Engineer: The target is a bAvd-like domain-containing protein from the Parcubacteria group: MYNDFPKAHRYTLGGKIEDYFLGLLENIFISIYLPPETKIPRLITAISKLDGIKFFLQIAWENKCIPNEKYATLSENLNEIGRMLGGWKKGLENKEKKTPVEVHVDNEESIR

The starting binder is a nanobody: EVQLLESGGGEVQPGGSLRLSCAASGFTSGIVLESWYRQAPGKQREWVSVIFLTVLPFYAESVKGRFTISRDNAKNTLYLQMSSLRAEDTAVYYCAKLYFSIRRPPKVYWGQGTLVTVKP

Backbone model:
Amino acid sequence: MYNDFPKAHRYTLGGKIEDYFLGLLENIFISIYLPPETKIPRLITAISKLDGIKFFLQIAWENKCIPNEKYATLSENLNEIGRMLGGWKKGLENKEKKTPVEVHVDNEESIR
Amino acid sequence: EVQLLESGGGEVQPGGSLRLSCAASGFTSGIVLESWYRQAPGKQREWVSVIFLTVLPFYAESVKGRFTISRDNAKNTLYLQMSSLRAEDTAVYYCAKLYFSIRRPPKVYWGQGTLVTVKP
């Protein structure tokens, strides 16, 4: 019973959780294959999707759509994923600080 | 190194059923997102289903109500139970394991695929 969303919640909360999960998955897959200098915007989006998942899962739990044990397990693992994505983003940001020269190259050719 | 091996593909009549398996070997600790993709001839690879922690499954709209994803933790095996198969389900099916690590970027491992053919 707790594992099933009530009908009304399936069209609102369940749909939101699904959409955010698909967004998270898509943005992580894209980030893996992108060049490093273009990964950060996608990682920001992935982290935003993850935060949305946590938000809607908490609402589902508060409305008794998810048992306490399942919610605790999901929440712990989502927090761990968040730390891992944040660490990945931070590492990329530190590499950008080490190579700022690329930003100063186009003095006159920035027309396009 | 993680290696994924799909099995269970084959030929089936419309309306039939198949169960795909994805056995994983190598390191699996901390793996949180396991999924199925498929690629029909001449088409791009498309997402079919994902499961998080054996608890939270999601499905592409085209397969909802017909396919069920599940995991056997003891066998370290991911499953896709396919029912009410249609000609448009004909594709090579791939499992994917999205691997999260604290000290390294996330990494995706792909199986080699298993062919599902739904006869006309």

Where do they meet?

Analyst: On a largely hydrophobic face of the target's helices. Numbering runs sequentially along each chain, not by an antibody scheme. The binder's CDR2 loop covers the area around target F21 and L74, CDR3 lies across target I28, F29, M84 and W88, and framework K64 forms a salt bridge with target E18. All structures and binding changes here are computed, not measured.

Engineer: Each mutant builds on the baseline, the best design so far. Binder L98 touches target I28 and F29, and binder F100 touches I28, I81 and M84. What happens to predicted affinity with L98->F and F100->W?

Analyst: Predicted affinity falls. F98 trades target F29 for I32, and W100 adds target L85, but binder Y37 loses F29 and binder P105 loses W88. The larger rings may displace their neighbours.

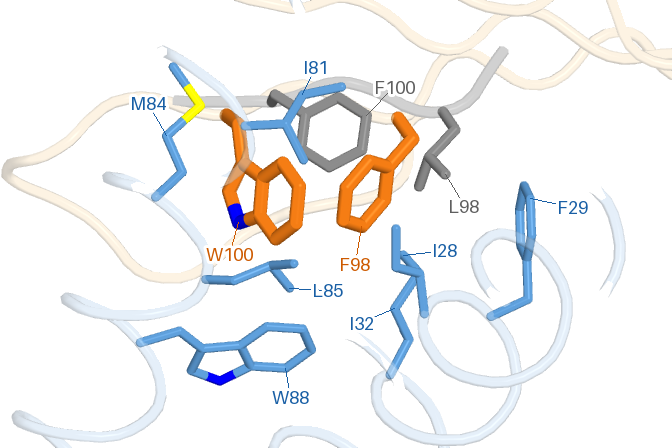
L98->F and F100->W near target I28, F29 and M84, with old side chains gray, new ones orange and target residues blue. The close-ups each come from a single predicted structure, whose polar contacts are dashed; the text counts only contacts that most of the models share.

Engineer: Binder F58 rests against target I17, E18 and F21. Does F58->Y, together with L98->F, favour or disfavour binding?

Analyst: The pair is predicted to disfavour it strongly. No reliable bound arrangement emerges, so contacts cannot explain why.

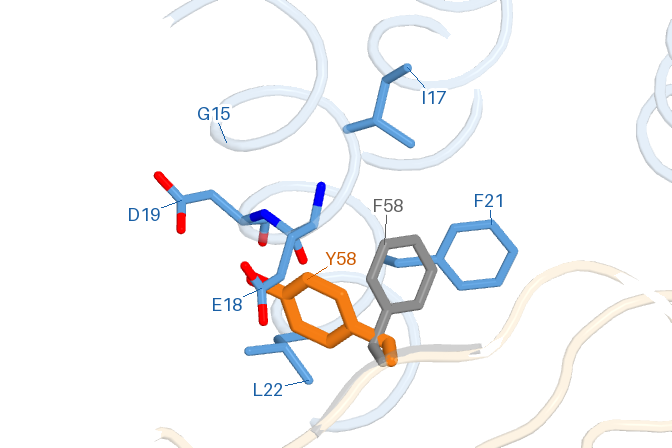
F58->Y, overlaid on the baseline pose near target I17, E18 and F21.

Engineer: Binder F52 contacts target F21, L74, N77, L78 and I81. Binder L53 and L56 share that patch, while binder P106 meets I28 and W88. With F52->V, L53->F, L56->N and P106->I, is modelled binding tighter or looser?

Analyst: Far looser in the model, with no trustworthy placement. Losing the F52 ring is a plausible cause, but the changes cannot be separated.

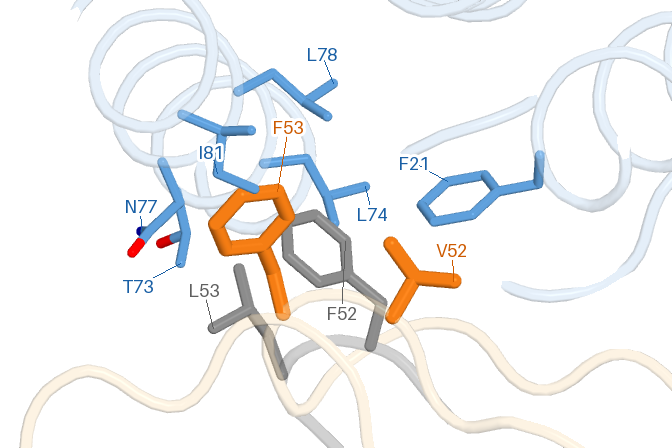
F52->V and L53->F, overlaid on the baseline pose near target F21, L74 and N77.

Engineer: Binder L53 touches target L74 and N77, binder V55 touches K70, and binder K107 has no stable partner. What do L53->D, V55->A, F58->V and K107->R do to affinity?

Analyst: It is predicted to fall. D53 makes no lasting contact, A55 only grazes target K70, and V58 loses target I17. Reduced hydrophobic coverage by CDR2 probably outweighs the packing gained elsewhere.

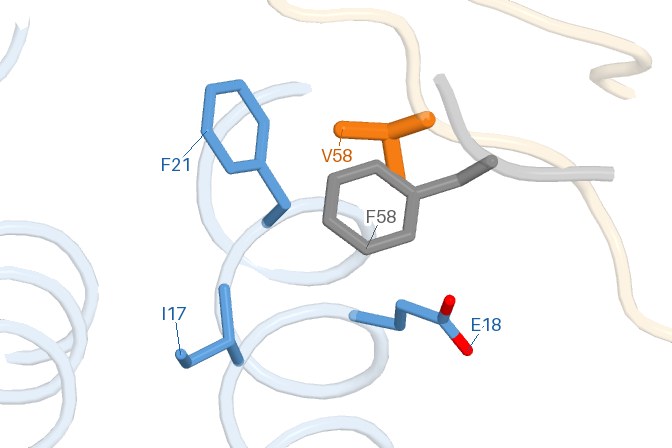
F58->V beside target I17, E18 and F21.

Engineer: Binder L56 meets target F21 and L74, binder S101 brushes M84, and binder P105 rests on W88. Do F52->W, L56->F, S101->Y and P105->W favour binding?

Analyst: They disfavour it in the prediction. W52 hydrogen-bonds to target N77 but loses I81, F56 swaps target F21 for L57, and binder V55 leaves K70. Y101 still only brushes M84, while W105 adds target G91 and L92. The gains apparently fail to offset disturbed CDR2 packing.

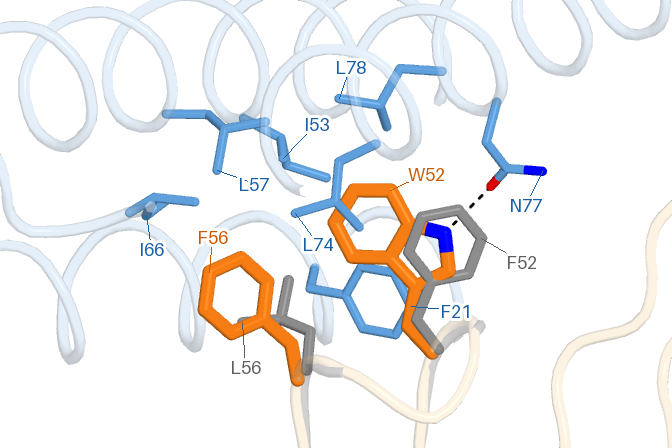
F52->W and L56->F among target F21, L57, L74 and N77.

Engineer: Binder L33 leans on target F21. Does a mutant with L33->V, L56->D, F58->Y and P105->V bind more tightly or more loosely?

Analyst: It is expected to bind much more loosely, and its position is uncertain. Placing aspartate's charge near hydrophobic target F21 and L74 could be costly, though nothing isolates that change.

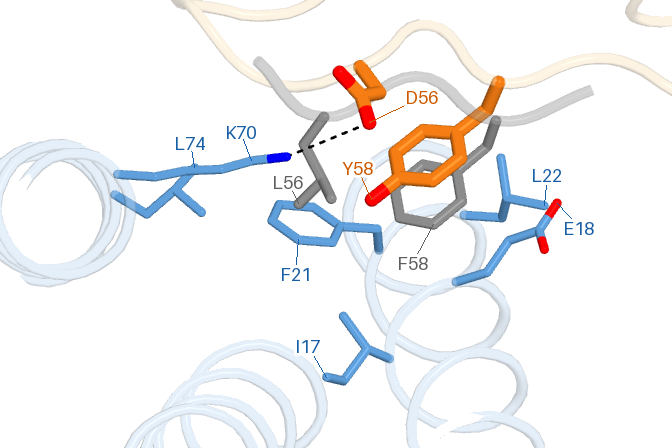
F58->Y and L56->D near target E18, F21 and L74.

Engineer: Binder V32 has no consistent target contact, unlike the well-surrounded F52. How does affinity respond to V32->I and F52->N?

Analyst: Computed affinity drops. I32 in the binder still finds no partner, and N52 keeps only target F21. Binder V55 and L56 also lose target K70 and L74, respectively, suggesting that the phenyl ring helps seat the whole loop.

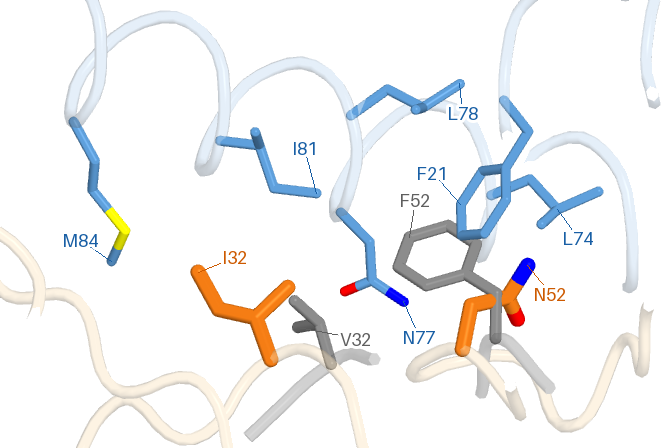
F52->N and V32->I with target F21, L74, L78 and I81.

Engineer: Binder V108 sits against target F29 and I32. Does V108->W, with L56->M beside target F21 and L74, help or hinder binding?

Analyst: The pair greatly hinders predicted binding, leaving no dependable structure. Tryptophan may be too large for the valine's space, but that is conjecture.

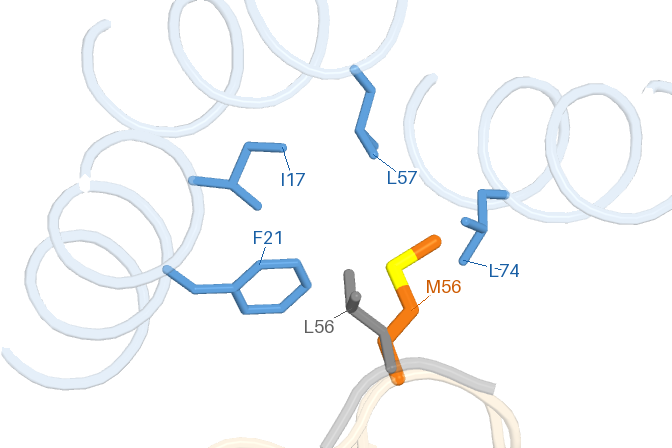
L56->M, overlaid on the baseline pose near target F21, L57 and L74.

Engineer: Binder P105 and P106 both touch target W88, and binder F58 lies against E18. Do V32->F, F58->R, P105->F and P106->E tighten or loosen binding?

Analyst: They loosen it greatly in the prediction. Without a credible complex, there is no evidence that R58 pairs with target E18. Replacing both prolines might also relax the shape of CDR3.

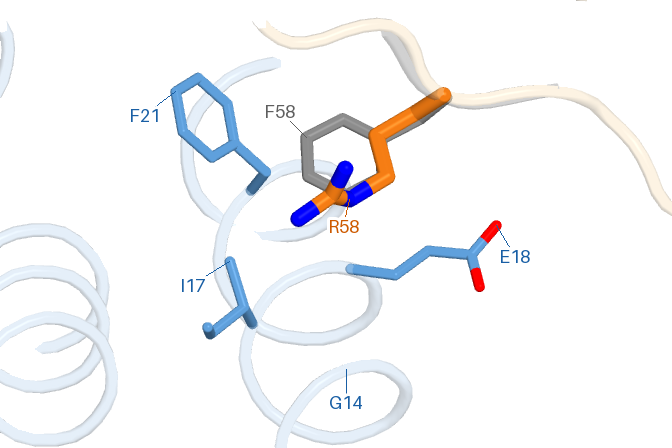
F58->R, overlaid on the baseline pose near target I17, E18 and F21.

Engineer: Binder L33 contacts target F21, and binder L53 contacts L74 and N77. What happens to affinity with L33->V and L53->T?

Analyst: Predicted affinity rises, and both changes enter the baseline. V33 moves to target L25, T53 gives up target L74 but hydrogen-bonds to N77, and binder V108 gains target Y33. Threonine's small hydroxyl-bearing side chain plausibly suits the asparagine, though either change could be responsible. L33->V also appears in a much poorer mutant, so its companions matter.

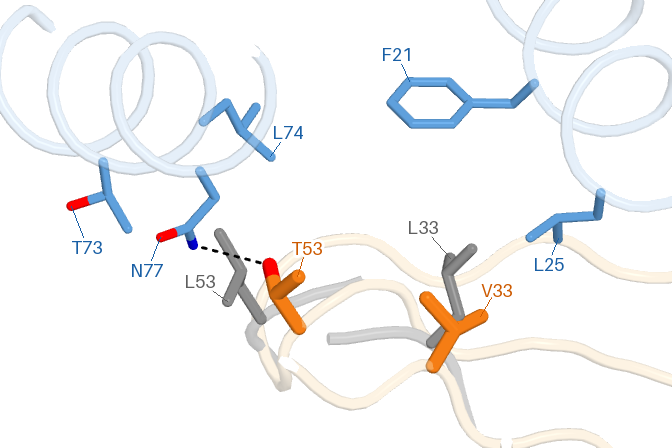
L53->T and L33->V near target F21, L25 and N77.

Engineer: Binder T54, Y99 and K107 lack steady target partners, and S101 only skims target M84. Do T54->E, Y99->H, S101->Q and K107->R favour or disfavour binding?

Analyst: They favour predicted binding, and all are carried forward. E54 and H99 remain unengaged, Q101 skims M84, and R107 grazes target I32. Binder V33 gains target F21 and binder F100 gains L85, while T53 loses its hydrogen bond and binder L56 loses F21. These contacts do not clearly explain the gain, which may come indirectly through loop shape.

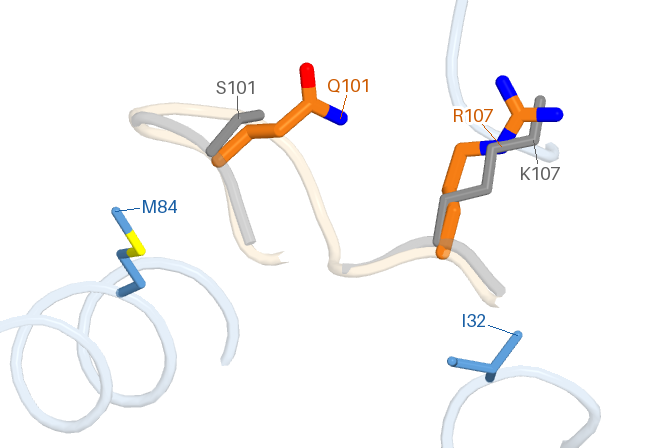
S101->Q and K107->R with target I32 and M84.

Engineer: Binder V55 now touches target K70 and L74, while F58 still covers target I17, E18 and F21. Is binding tighter or looser with V55->T and F58->A?

Analyst: Looser than the baseline, by prediction. T55 retains only K70, and A58 only E18. Both give up hydrophobic partners, which likely accounts for the decline.

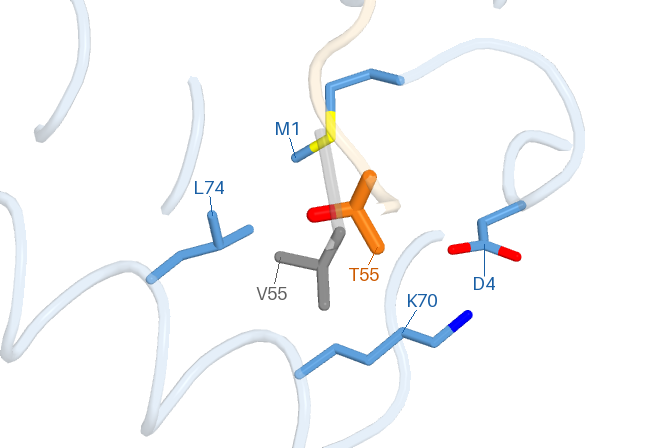
V55->T beside target K70 and L74.

Engineer: Binder V50 touches target F21, and binder Q101 lightly meets M84. Where does affinity go with V50->F and Q101->I?

Analyst: Modelled affinity falls. F50 adds target L22 and L25, and I101 remains marginal, but binder V33 loses F21 and binder P106 loses I28. The new ring may crowd an area that is already filled.

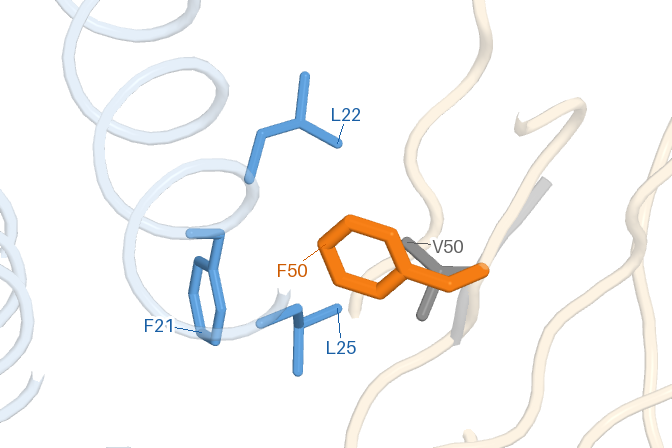
V50->F among target F21, L22 and L25.

Engineer: Binder R103 has no regular target contact. Does R103->Y, with V55->L next to target K70 and L74, favour or disfavour binding?

Analyst: Neither: predicted binding is about the same, so the baseline stays. L55 adds target T73 and a backbone hydrogen bond to K70, while Y103 finds no partner. Extra contacts need not bring a benefit.

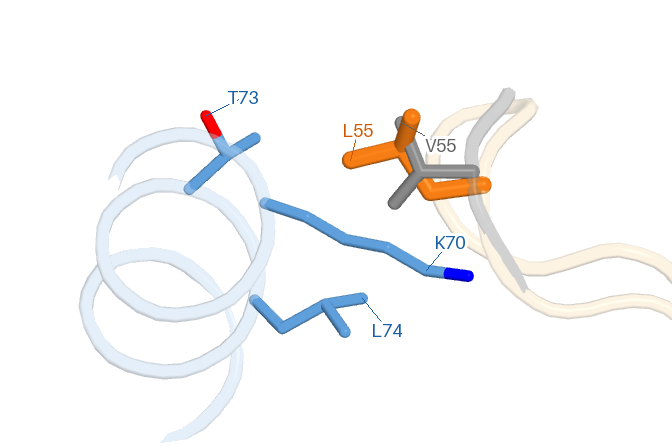
V55->L beside target K70, T73 and L74.

Engineer: Binder V33 now spans target F21 and L25, and binder V108 spans target F29, I32 and Y33. Do V33->A, F52->V, V55->Y and V108->M make binding tighter or looser?

Analyst: Much looser, as computed. A33 keeps only target L25, V52 only F21, and M108 only F29. Y55 reaches target M1, but binder I31 loses target N77, E80 and I81. As with asparagine, valine at 52 probably leaves the ring's space unfilled, though the other changes may contribute.

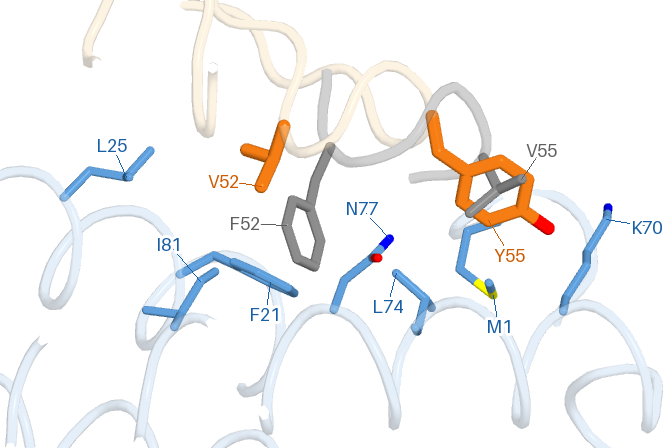
F52->V and V55->Y with target M1, F21, K70 and L74.

Engineer: Binder F100 now contacts target I28, I81, M84 and L85, while binder R104 has no stable partner. What happens to affinity with F58->K, F100->W, R104->E and V108->W?

Analyst: It is predicted to fall sharply, and the binder cannot be placed reliably. Each tryptophan also occurs in another poorer mutant, as does loss of F58, so the cause is unresolved.

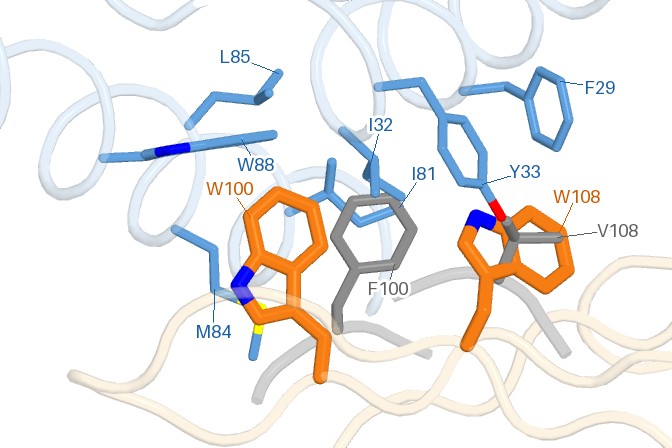
F100->W and V108->W near target F29, I32, M84 and W88.

Engineer: Which design comes out best?

Analyst: The one carrying L33->V, L53->T, T54->E, Y99->H, S101->Q and K107->R, predicted to bind far better than the start: EVQLLESGGGEVQPGGSLRLSCAASGFTSGIVVESWYRQAPGKQREWVSVIFTEVLPFYAESVKGRFTISRDNAKNTLYLQMSSLRAEDTAVYYCAKLHFQIRRPPRVYWGQGTLVTVKP

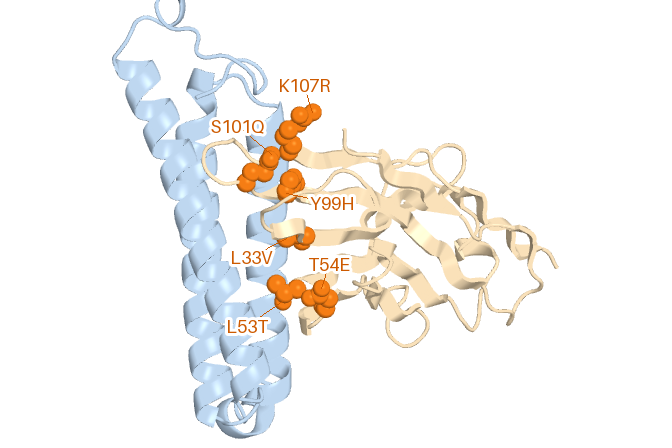
The whole final complex, with the target pale blue, the binder pale orange and side chains that differ from the start as orange spheres.

Engineer: What does this target want from a binder?

Analyst: The predictions favour closely fitted hydrophobic coverage. In the confidently modelled final complex, binder F52 sits among target F21, L74, N77, L78 and I81. Binder F58 covers target I17, E18 and F21, and binder F100 covers target I28, I81, M84 and L85. Every mutant replacing one of these phenylalanines fares worse, although always alongside other changes.

Around them, the predictions favour modest aliphatic side chains at binder I31, V33, V50, L56, L98 and V108, a small polar threonine at 53 facing target N77, and prolines at 105 and 106 against target W88. Framework Y37, W47 and K64 add contacts with target F29, L22 and E18, respectively. Binder position 55 appears to accept valine or leucine.

They argue against shrinking the phenylalanines, putting charge on hydrophobic patches, or adding bulkier rings at binder positions 50, 52, 98, 100 and 108. The predicted gains come from adjustments around an intact aromatic core.